# Side-chain changes in a minibinder against an Hsp90 ATPase activator homologue

Target, an Activator of Hsp90 ATPase homologue 1/2-like C-terminal domain-containing protein from Bacillales: MEGKVLQMDGHRVVSFERYLKHPVEKVWRAITNPEHMAKWLTVQSEMELRVDGQLAFRWDNGDLVEGKITKIDPPHELEYTWLEEASGYSVVRWRLKDEGERCLLHLTHTFYEVAVVPDYLAGWHVHLEALDEVINDQFTRFPWERVKEMRSKYTSIMN

Starting design, a 64-residue minibinder: SKEEKKIRQLEATLSLLEEVGKYIEESAAKIKANPGSEREIKRNKRLQKYFSRFQEKFKKILKQ

In silico complex, binder last:
């Protein structure tokens, strides 16, 4: 499903929804376990799973995101600050709804300092595809060329 | 209304200032407990930059 941009008073929200053919507990582990996250999101992650717990996400290009958990209600809700140079202060929120043997995943990323650009949508779009592949035991490598493809698509949609 | 939108923007920005302010205080406490933590010192400086930028945003909205 394609991502959406919502314009709010003083901030902008990137929103994605995905139906995953897995129980919420399996999806929860995939978004909180460093070994899983190292496949679909980062090269290396640290995350203290508690309110005010610290986190850090690192990528090969030297990018670093730091933050703290502001809400956590396993296996349904995780919210944390997303602090990086390019986007400034932002907040990521995960919500998982139990749909029997399936999970409805809702991801939001709220930006307070920068305009939303196609790169944010393309990045999350492909990361969420990789997440699904990891849960399905089908992940081989992160498809960076697909990020370029999706960036072109979101550039067209956002015009 | 234009005035109602301005009030909501001020309230949202004040909430951000409060949240970042608490984060700065927590970071300062960690630095006091471990003054040699260069990671925590760098984080505190970054948080202070965010706080300053949100203060400027608040001032700009007030001038509207």
């Amino acid at each position: 499903m394609e991502g959406k941009v919502l314009q709010m008073d003083g901030h902008r929200v990137v929103s994605f929804e995905r139906y995953l053919k897995h129980p919420v507990e399996k999806v929860w582990r995939a978004i909180t376990n460093p070994e899983h996250m190292a496949k679909w999101l980062t090269v290396q992650s640290e995350m203290e799973l508690r309110v005010d717990g610290q986190l850090a996400f690192r990528w090969d290009n030297g990018d670093l995101v730091e933050g703290k958990i502001t809400k956590i209600d396993p296996p349904h809700e995780l919210e944390y600050t997303w602090l990086e140079e390019a986007s400034g202060y932002s907040v990521v929120r995960w919500r998982l709804k139990d749909e029997g043997e399936r999970c409805l995943l809702h991801l939001t990323h709220t930006f307070y300092e920068v305009a939303v650009v196609p790169d944010y949508l393309a990045g999350w779009h492909v990361h969420l595809e990789a997440l699904d592949e990891v849960i399905n035991d089908q992940f081989t490598r992160f498809p960076w060329e697909r990020v370029k493809e999706m960036r072109s698509k979101y550039t067209s949609i956002m015009n | 209304s234009k005035e109602e939108k301005k009030i909501r923007q001020l309230e949202a920005t004040l909430s951000l200032l409060e949240e970042v302010g608490k984060y700065i205080e927590e970071s300062a406490a960690k630095i006091k407990a471990n003054p040699g933590s260069e990671r925590e010192i760098k984080r505190n400086k970054r948080l202070q930059k965010y706080f300053s930028r949100f203060q400027e945003k608040f001032k700009k909205i007030l001038k509207q």

The target site lay mainly on strands, where Leu83 and Tyr89 offered hydrophobic surface alongside polar residues including Glu46, Asp52, Gln54, Glu66 and Lys68. Loops contributed Asp9, Gly10, Tyr112 and Glu113. The binder met this surface with two helices.

All structures and binding outcomes here were computed, and none was measured experimentally. Each round mutated the incumbent, the best design up to that point, and was compared with it.

## 1. Leu16Trp and Arg46Ala

Leu16Trp with Arg46Ala appeared to impair predicted binding, and the starting design remained the incumbent. Leu16, in helix 1, had packed against target Tyr89 and Tyr112, while Arg46, in helix 2, had formed a salt bridge with target Glu66. The variant could not be placed reliably, so the effects of added bulk and lost charge could not be separated.

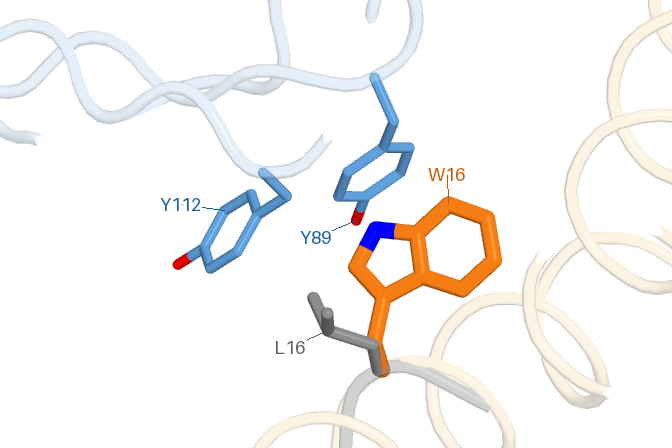
Leu16Trp overlaid on the earlier pose near Tyr89 and Tyr112, with the old side chain gray, the new one orange and target residues blue. Throughout, dashed lines are the polar contacts of just the one model drawn; a bond that most other predictions lack is treated as absent in the text.

## 2. Arg43Leu

The predicted effect of Arg43Leu was a probable gain in affinity, and it was carried forward. In helix 2, arginine had hydrogen-bonded to target Gln54 and paired with Glu66, whereas leucine only grazed Gln54 and Leu83. These contacts did not explain the gain, although a nonpolar side chain may be less costly to shield from water here.

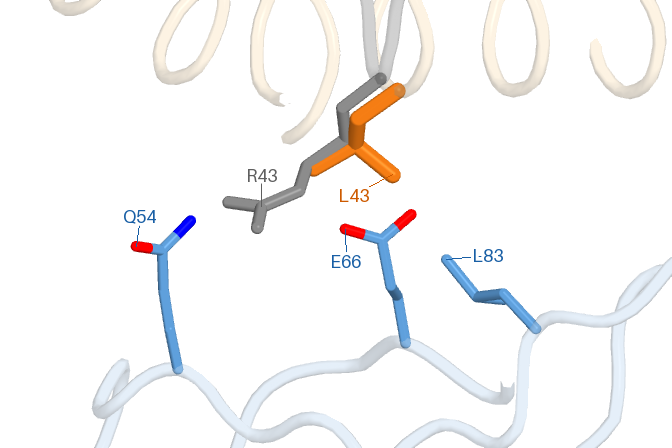
Arg43Leu with target Gln54, Glu66 and Leu83.

## 3. Tyr50His and Lys57Phe

The modelled complex bearing Tyr50His and Lys57Phe was likely much looser than the incumbent's, and both were discarded. In helix 2, Tyr50 had rested on target Leu83, Gly88 and Tyr89, and Lys57 had hydrogen-bonded to the Gly10 backbone. No dependable pose emerged. Histidine offers less hydrophobic surface and phenylalanine's ring lacks a hydrogen-bond donor, so either could have contributed.

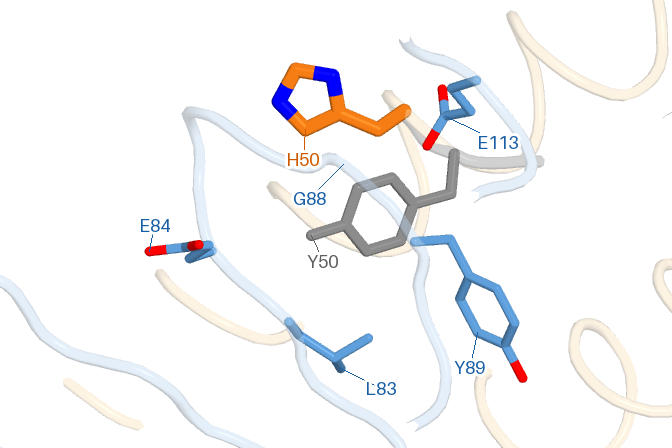
Tyr50His overlaid on the earlier pose near target Leu83, Gly88 and Tyr89.

## 4. Arg39Phe and Arg53Phe

Arg39Phe with Arg53Phe appeared to impair predicted binding severely, and the incumbent stood. In helix 2, Arg39 had formed salt bridges with target Glu46 and Glu66, and Arg53 with Glu113. Phe39 instead packed against Gln54 and Glu66, and Phe53 against Glu113, while binder Leu16 lost target Tyr89. Neutral rings were probably poor substitutes for positive charge beside these glutamates.

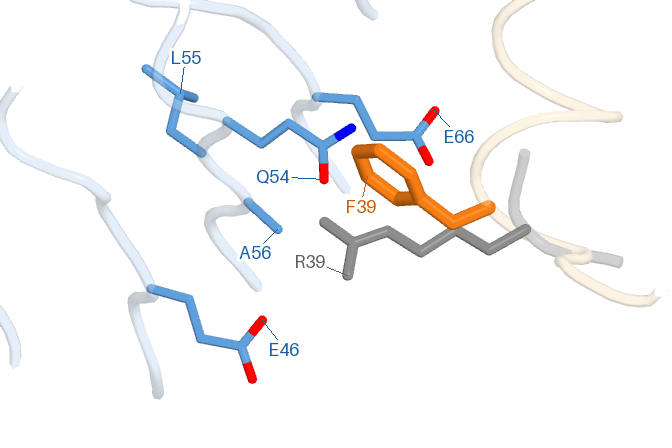
Arg39Phe with target Glu46, Gln54 and Glu66.

## 5. Ser37Asn

Ser37Asn probably made no real difference to computed affinity and was not retained. Neither side chain at this position, in the loop between the binder's helices, held a persistent contact with the target.

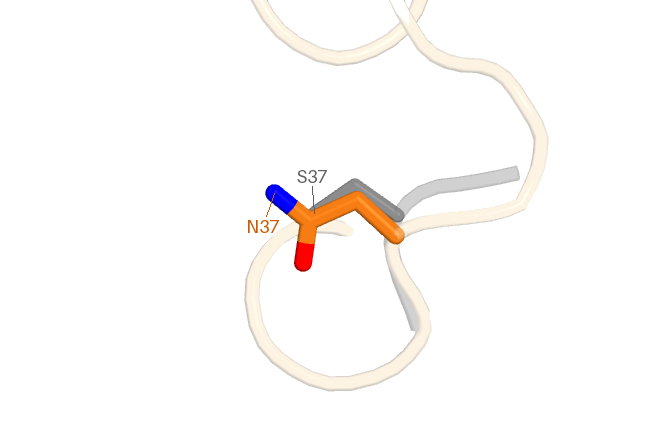
Ser37Asn, with no target residue near enough to be drawn.

## 6. Tyr23Asp

With Tyr23Asp, the modelled complex was likely looser, and the mutation was dropped. Tyr23, in helix 1, had packed against target Lys68 and Leu83 and hydrogen-bonded to the Lys68 backbone. Aspartate offered only a salt bridge to Lys68, which apparently did not compensate for those losses.

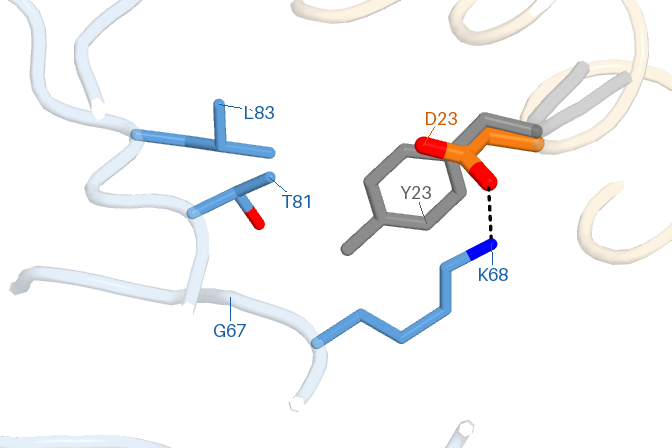
Tyr23Asp with target Lys68 and Leu83.

## 7. Lys30Ile

Lys30Ile appeared to have no effect on predicted binding, leaving the incumbent unchanged. Both residues at this helix 1 position merely brushed target Gln54, so there was probably little to gain or lose in this pose.

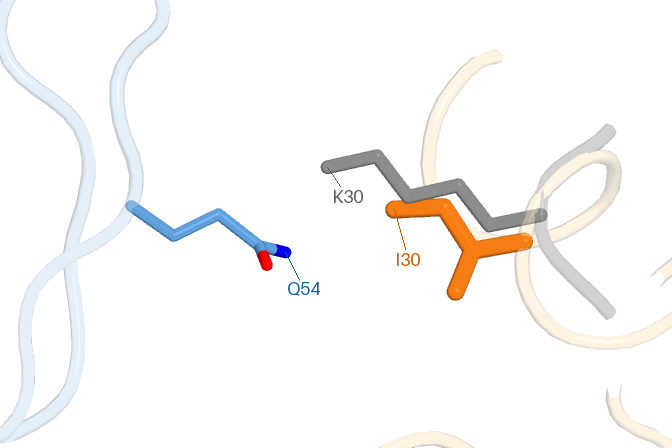
Lys30Ile with target Gln54.

## 8. Val20Gly and Phe54Ala

Val20Gly with Phe54Ala probably caused a large loss in computed affinity, and neither was kept. Val20, in helix 1, had packed against target Tyr89, and Phe54, in helix 2, against Tyr89, Tyr112 and Glu113. The variant's placement was uncertain. Both mutations removed hydrophobic bulk from the same patch, and glycine may also have destabilized its helix.

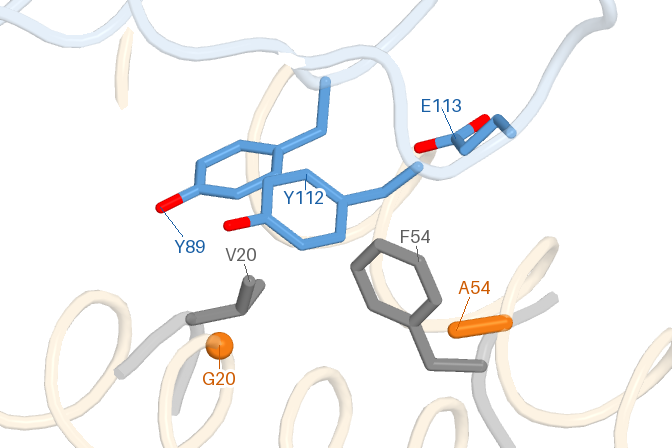
Phe54Ala and Val20Gly with target Tyr89, Tyr112 and Glu113.

## 9. Lys57Met

The complex bearing Lys57Met was predicted to be looser, so lysine stayed. Methionine lost the hydrogen bond to the target's Gly10 backbone and only skimmed Asp9 and Gly10. The binder shifted, gaining a salt bridge from Lys30 to target Glu66 but losing that from Arg8 to target Asp9. The lysine amine may therefore have anchored this end of the interface.

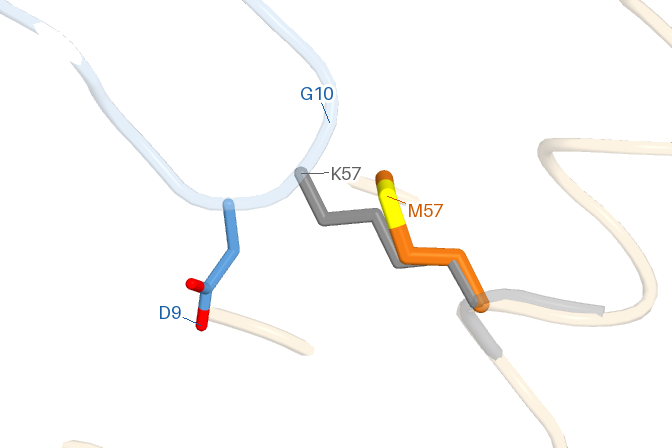
Lys57Met with target Asp9 and Gly10, the old binder overlaid on the new pose.

## 10. Val20Trp and Glu26Lys

Val20Trp with Glu26Lys appeared to weaken predicted binding greatly, and both were rejected. In helix 1, Val20 had contacted target Tyr89, and Glu26 had paired with Lys68 despite lying near Asp52. No trustworthy pose was obtained. Crowding by tryptophan and repulsion between the lysines were both plausible causes.

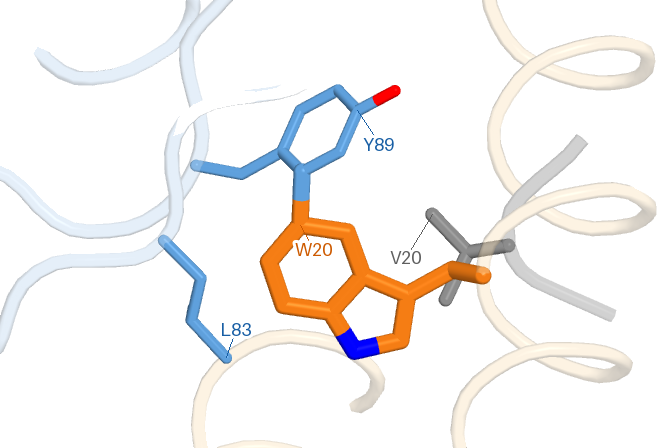
Val20Trp with target Leu83 and Tyr89.

## 11. Arg39Ile

The predicted result of Arg39Ile was a probable loss in affinity, and arginine was retained. Isoleucine removed a like-charge approach to target Arg58, but gave up the salt bridges to Glu46 and Glu66 and scarcely reached Glu66. As round 4 had hinted, the attraction to these glutamates seemed to outweigh the repulsion.

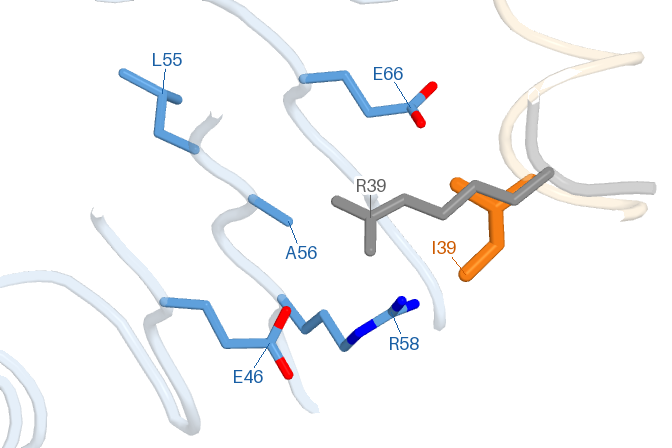
Arg39Ile with target Glu46, Arg58 and Glu66.

## 12. Glu26Lys

With Glu26Lys alone, the modelled complex was likely far looser, and the incumbent held. The salt bridge to target Lys68 vanished, and Lys26 made only marginal contact with Gln54. The pose shifted, with binder Glu19 now pairing with Lys68 and binder Tyr23 no longer packing against it. This charge reversal could have sufficed for the loss in round 10, leaving the effect of Val20Trp unknown.

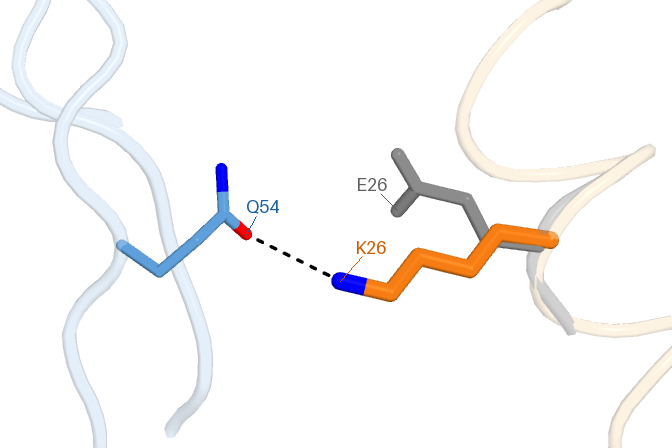
Glu26Lys with target Gln54, the old binder overlaid on the new pose.

## 13. Glu40Gln and Leu47Gln

Glu40Gln with Leu47Gln appeared to impair predicted binding sharply, and neither was adopted. In helix 2, Glu40 had hydrogen-bonded to target Gln54, and Leu47 had lightly touched Leu83. The variant had no reliable pose. Glutamine can still hydrogen-bond, so polarity beside Leu83 was a plausible cause, though it was not tested alone.

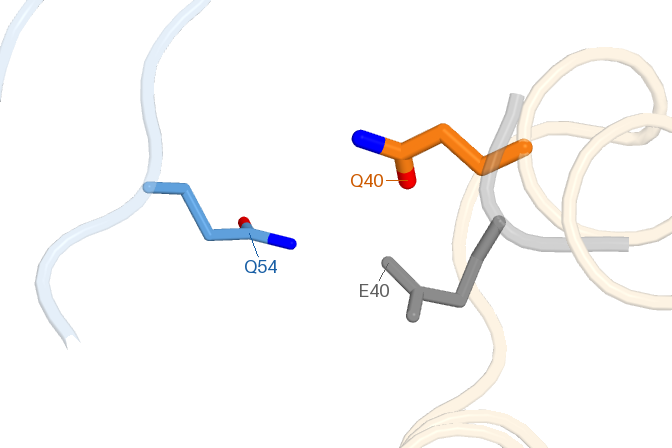
Glu40Gln overlaid on the earlier pose near target Gln54.

## 14. Leu47Phe

Leu47Phe gave a probable gain in computed affinity and joined Arg43Leu in the incumbent. Where leucine had just reached target Leu83, phenylalanine packed against both Leu83 and Lys68, suggesting that it filled unused space. Binder Tyr23 exchanged Leu83 for Thr70, while binder Glu19 and Lys30 gained hydrogen bonds to target Tyr89 and the Asp52 backbone, respectively.

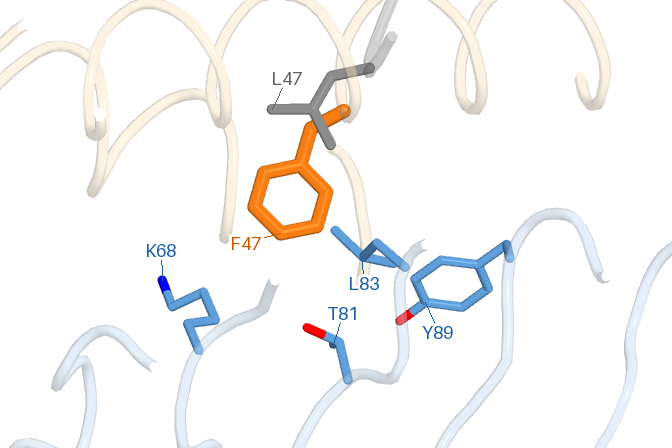
Leu47Phe with target Lys68, Leu83 and Tyr89.

## 15. Leu16Val

The complex bearing Leu16Val was predicted to be much looser, and leucine was kept. Valine still packed against target Tyr89 and Tyr112, so its own contacts did not account for the loss. Elsewhere, binder Glu19 lost its bond to Tyr89, and Leu43 lost target Gly67. Valine's shorter reach and lower helix propensity may have disturbed the fit.

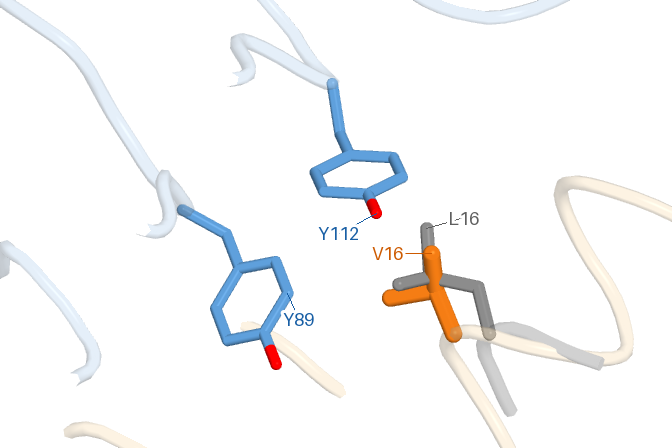
Leu16Val with target Tyr89 and Tyr112.

## 16. Leu43Val and Tyr50Ser

Leu43Val with Tyr50Ser appeared to impair predicted binding heavily, and both were discarded. Leu43 by then packed against target Gln54, Glu66 and Gly67, whereas valine only grazed Glu66. Ser50 hydrogen-bonded to target Glu113 but surrendered tyrosine's packing on Leu83, Gly88 and Tyr89. Reduced surface coverage was the likely cause, with each mutation's share unresolved.

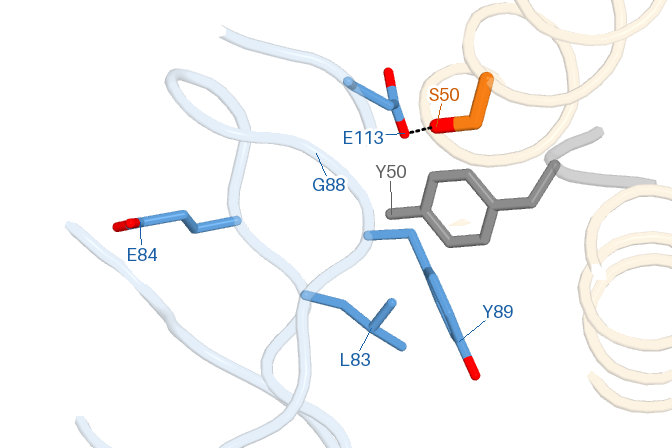
Tyr50Ser with target Leu83, Gly88, Tyr89 and Glu113.

## 17. Glu26Asp and Glu40Asp

Glu26Asp with Glu40Asp probably lowered computed affinity, and both glutamates remained. Asp26 kept the salt bridge to target Lys68 and stayed near the like-charged Asp52, but no longer packed against it. Asp40 kept the hydrogen bond to target Gln54. With so little changed, the shorter side chains may have given poorer geometry or less stable helices.

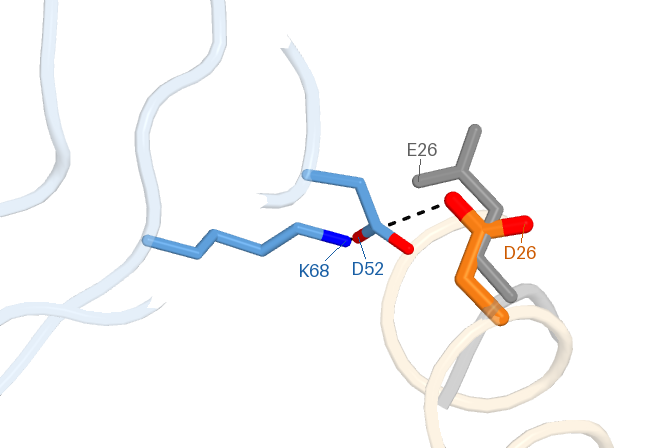
Glu26Asp with target Asp52 and Lys68.

## 18. Ser37Asn and Arg46Ala

The modelled complex bearing Ser37Asn and Arg46Ala was likely tighter, and this variant became the incumbent. Asn37 hydrogen-bonded to target Gln54, which serine had only brushed. Ala46 gave up arginine's salt bridge to Glu66 and its packing and backbone hydrogen bond at Leu83, retaining only a light touch there. Binder Phe47 gained target Tyr89, and Tyr50 gained Glu113, perhaps because helix 2 could settle differently. Neither mutation was isolated in this background, and the earlier neutral result for Ser37Asn predated Leu47Phe.

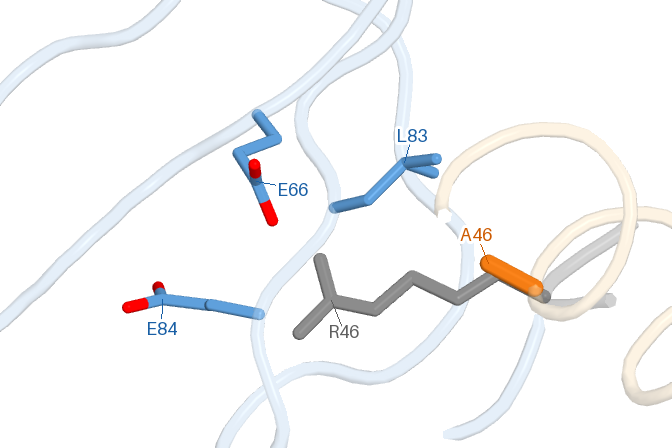
Arg46Ala with target Glu66, Leu83 and Glu84.

## The final design and what the target favors

The best design overall carried Ser37Asn, Arg43Leu, Arg46Ala and Leu47Phe. It was predicted to bind far better than the starting design, with a confidently modelled interface.

Final design: SKEEKKIRQLEATLSLLEEVGKYIEESAAKIKANPGNEREIKLNKAFQKYFSRFQEKFKKILKQ

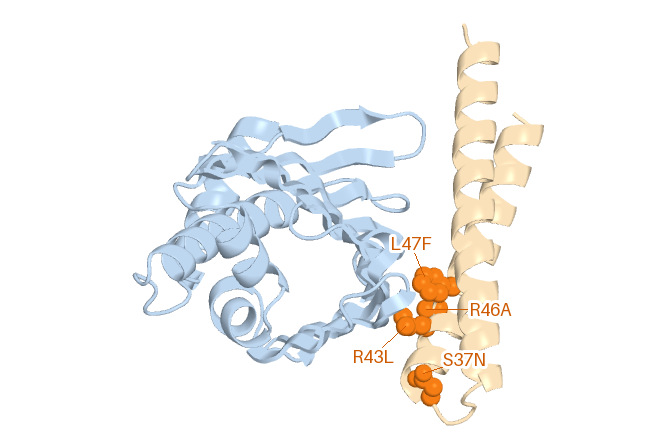
The final complex, with the target pale blue, the binder pale orange and side chains that differ from the start shown as orange spheres.

The predictions favored hydrophobic and aromatic coverage of target Lys68, Leu83, Tyr89 and Tyr112. Single mutations supported leucine at binder position 16, tyrosine at 23 and phenylalanine at 47, along with leucine at 43 over the neighboring Gln54, Glu66 and Gly67. Binder Val20, Tyr50 and Phe54 completed the packing, although they were changed only in pairs.

Around this core, the predictions favored binder Glu26 facing target Lys68, Arg39 facing Glu46, and Lys57 donating a hydrogen bond to the Gly10 backbone. Evidence was less direct for binder Arg53 opposite target Glu113, and for Asn37 and Glu40 bonding to Gln54. The predictions disfavored shrinking the core side chains or making them polar, reversing the charge at 26, and placing hydrophobic residues at 39 or 57. Salt bridges were not uniformly valuable, since the best design had shed those made by Arg43 and Arg46.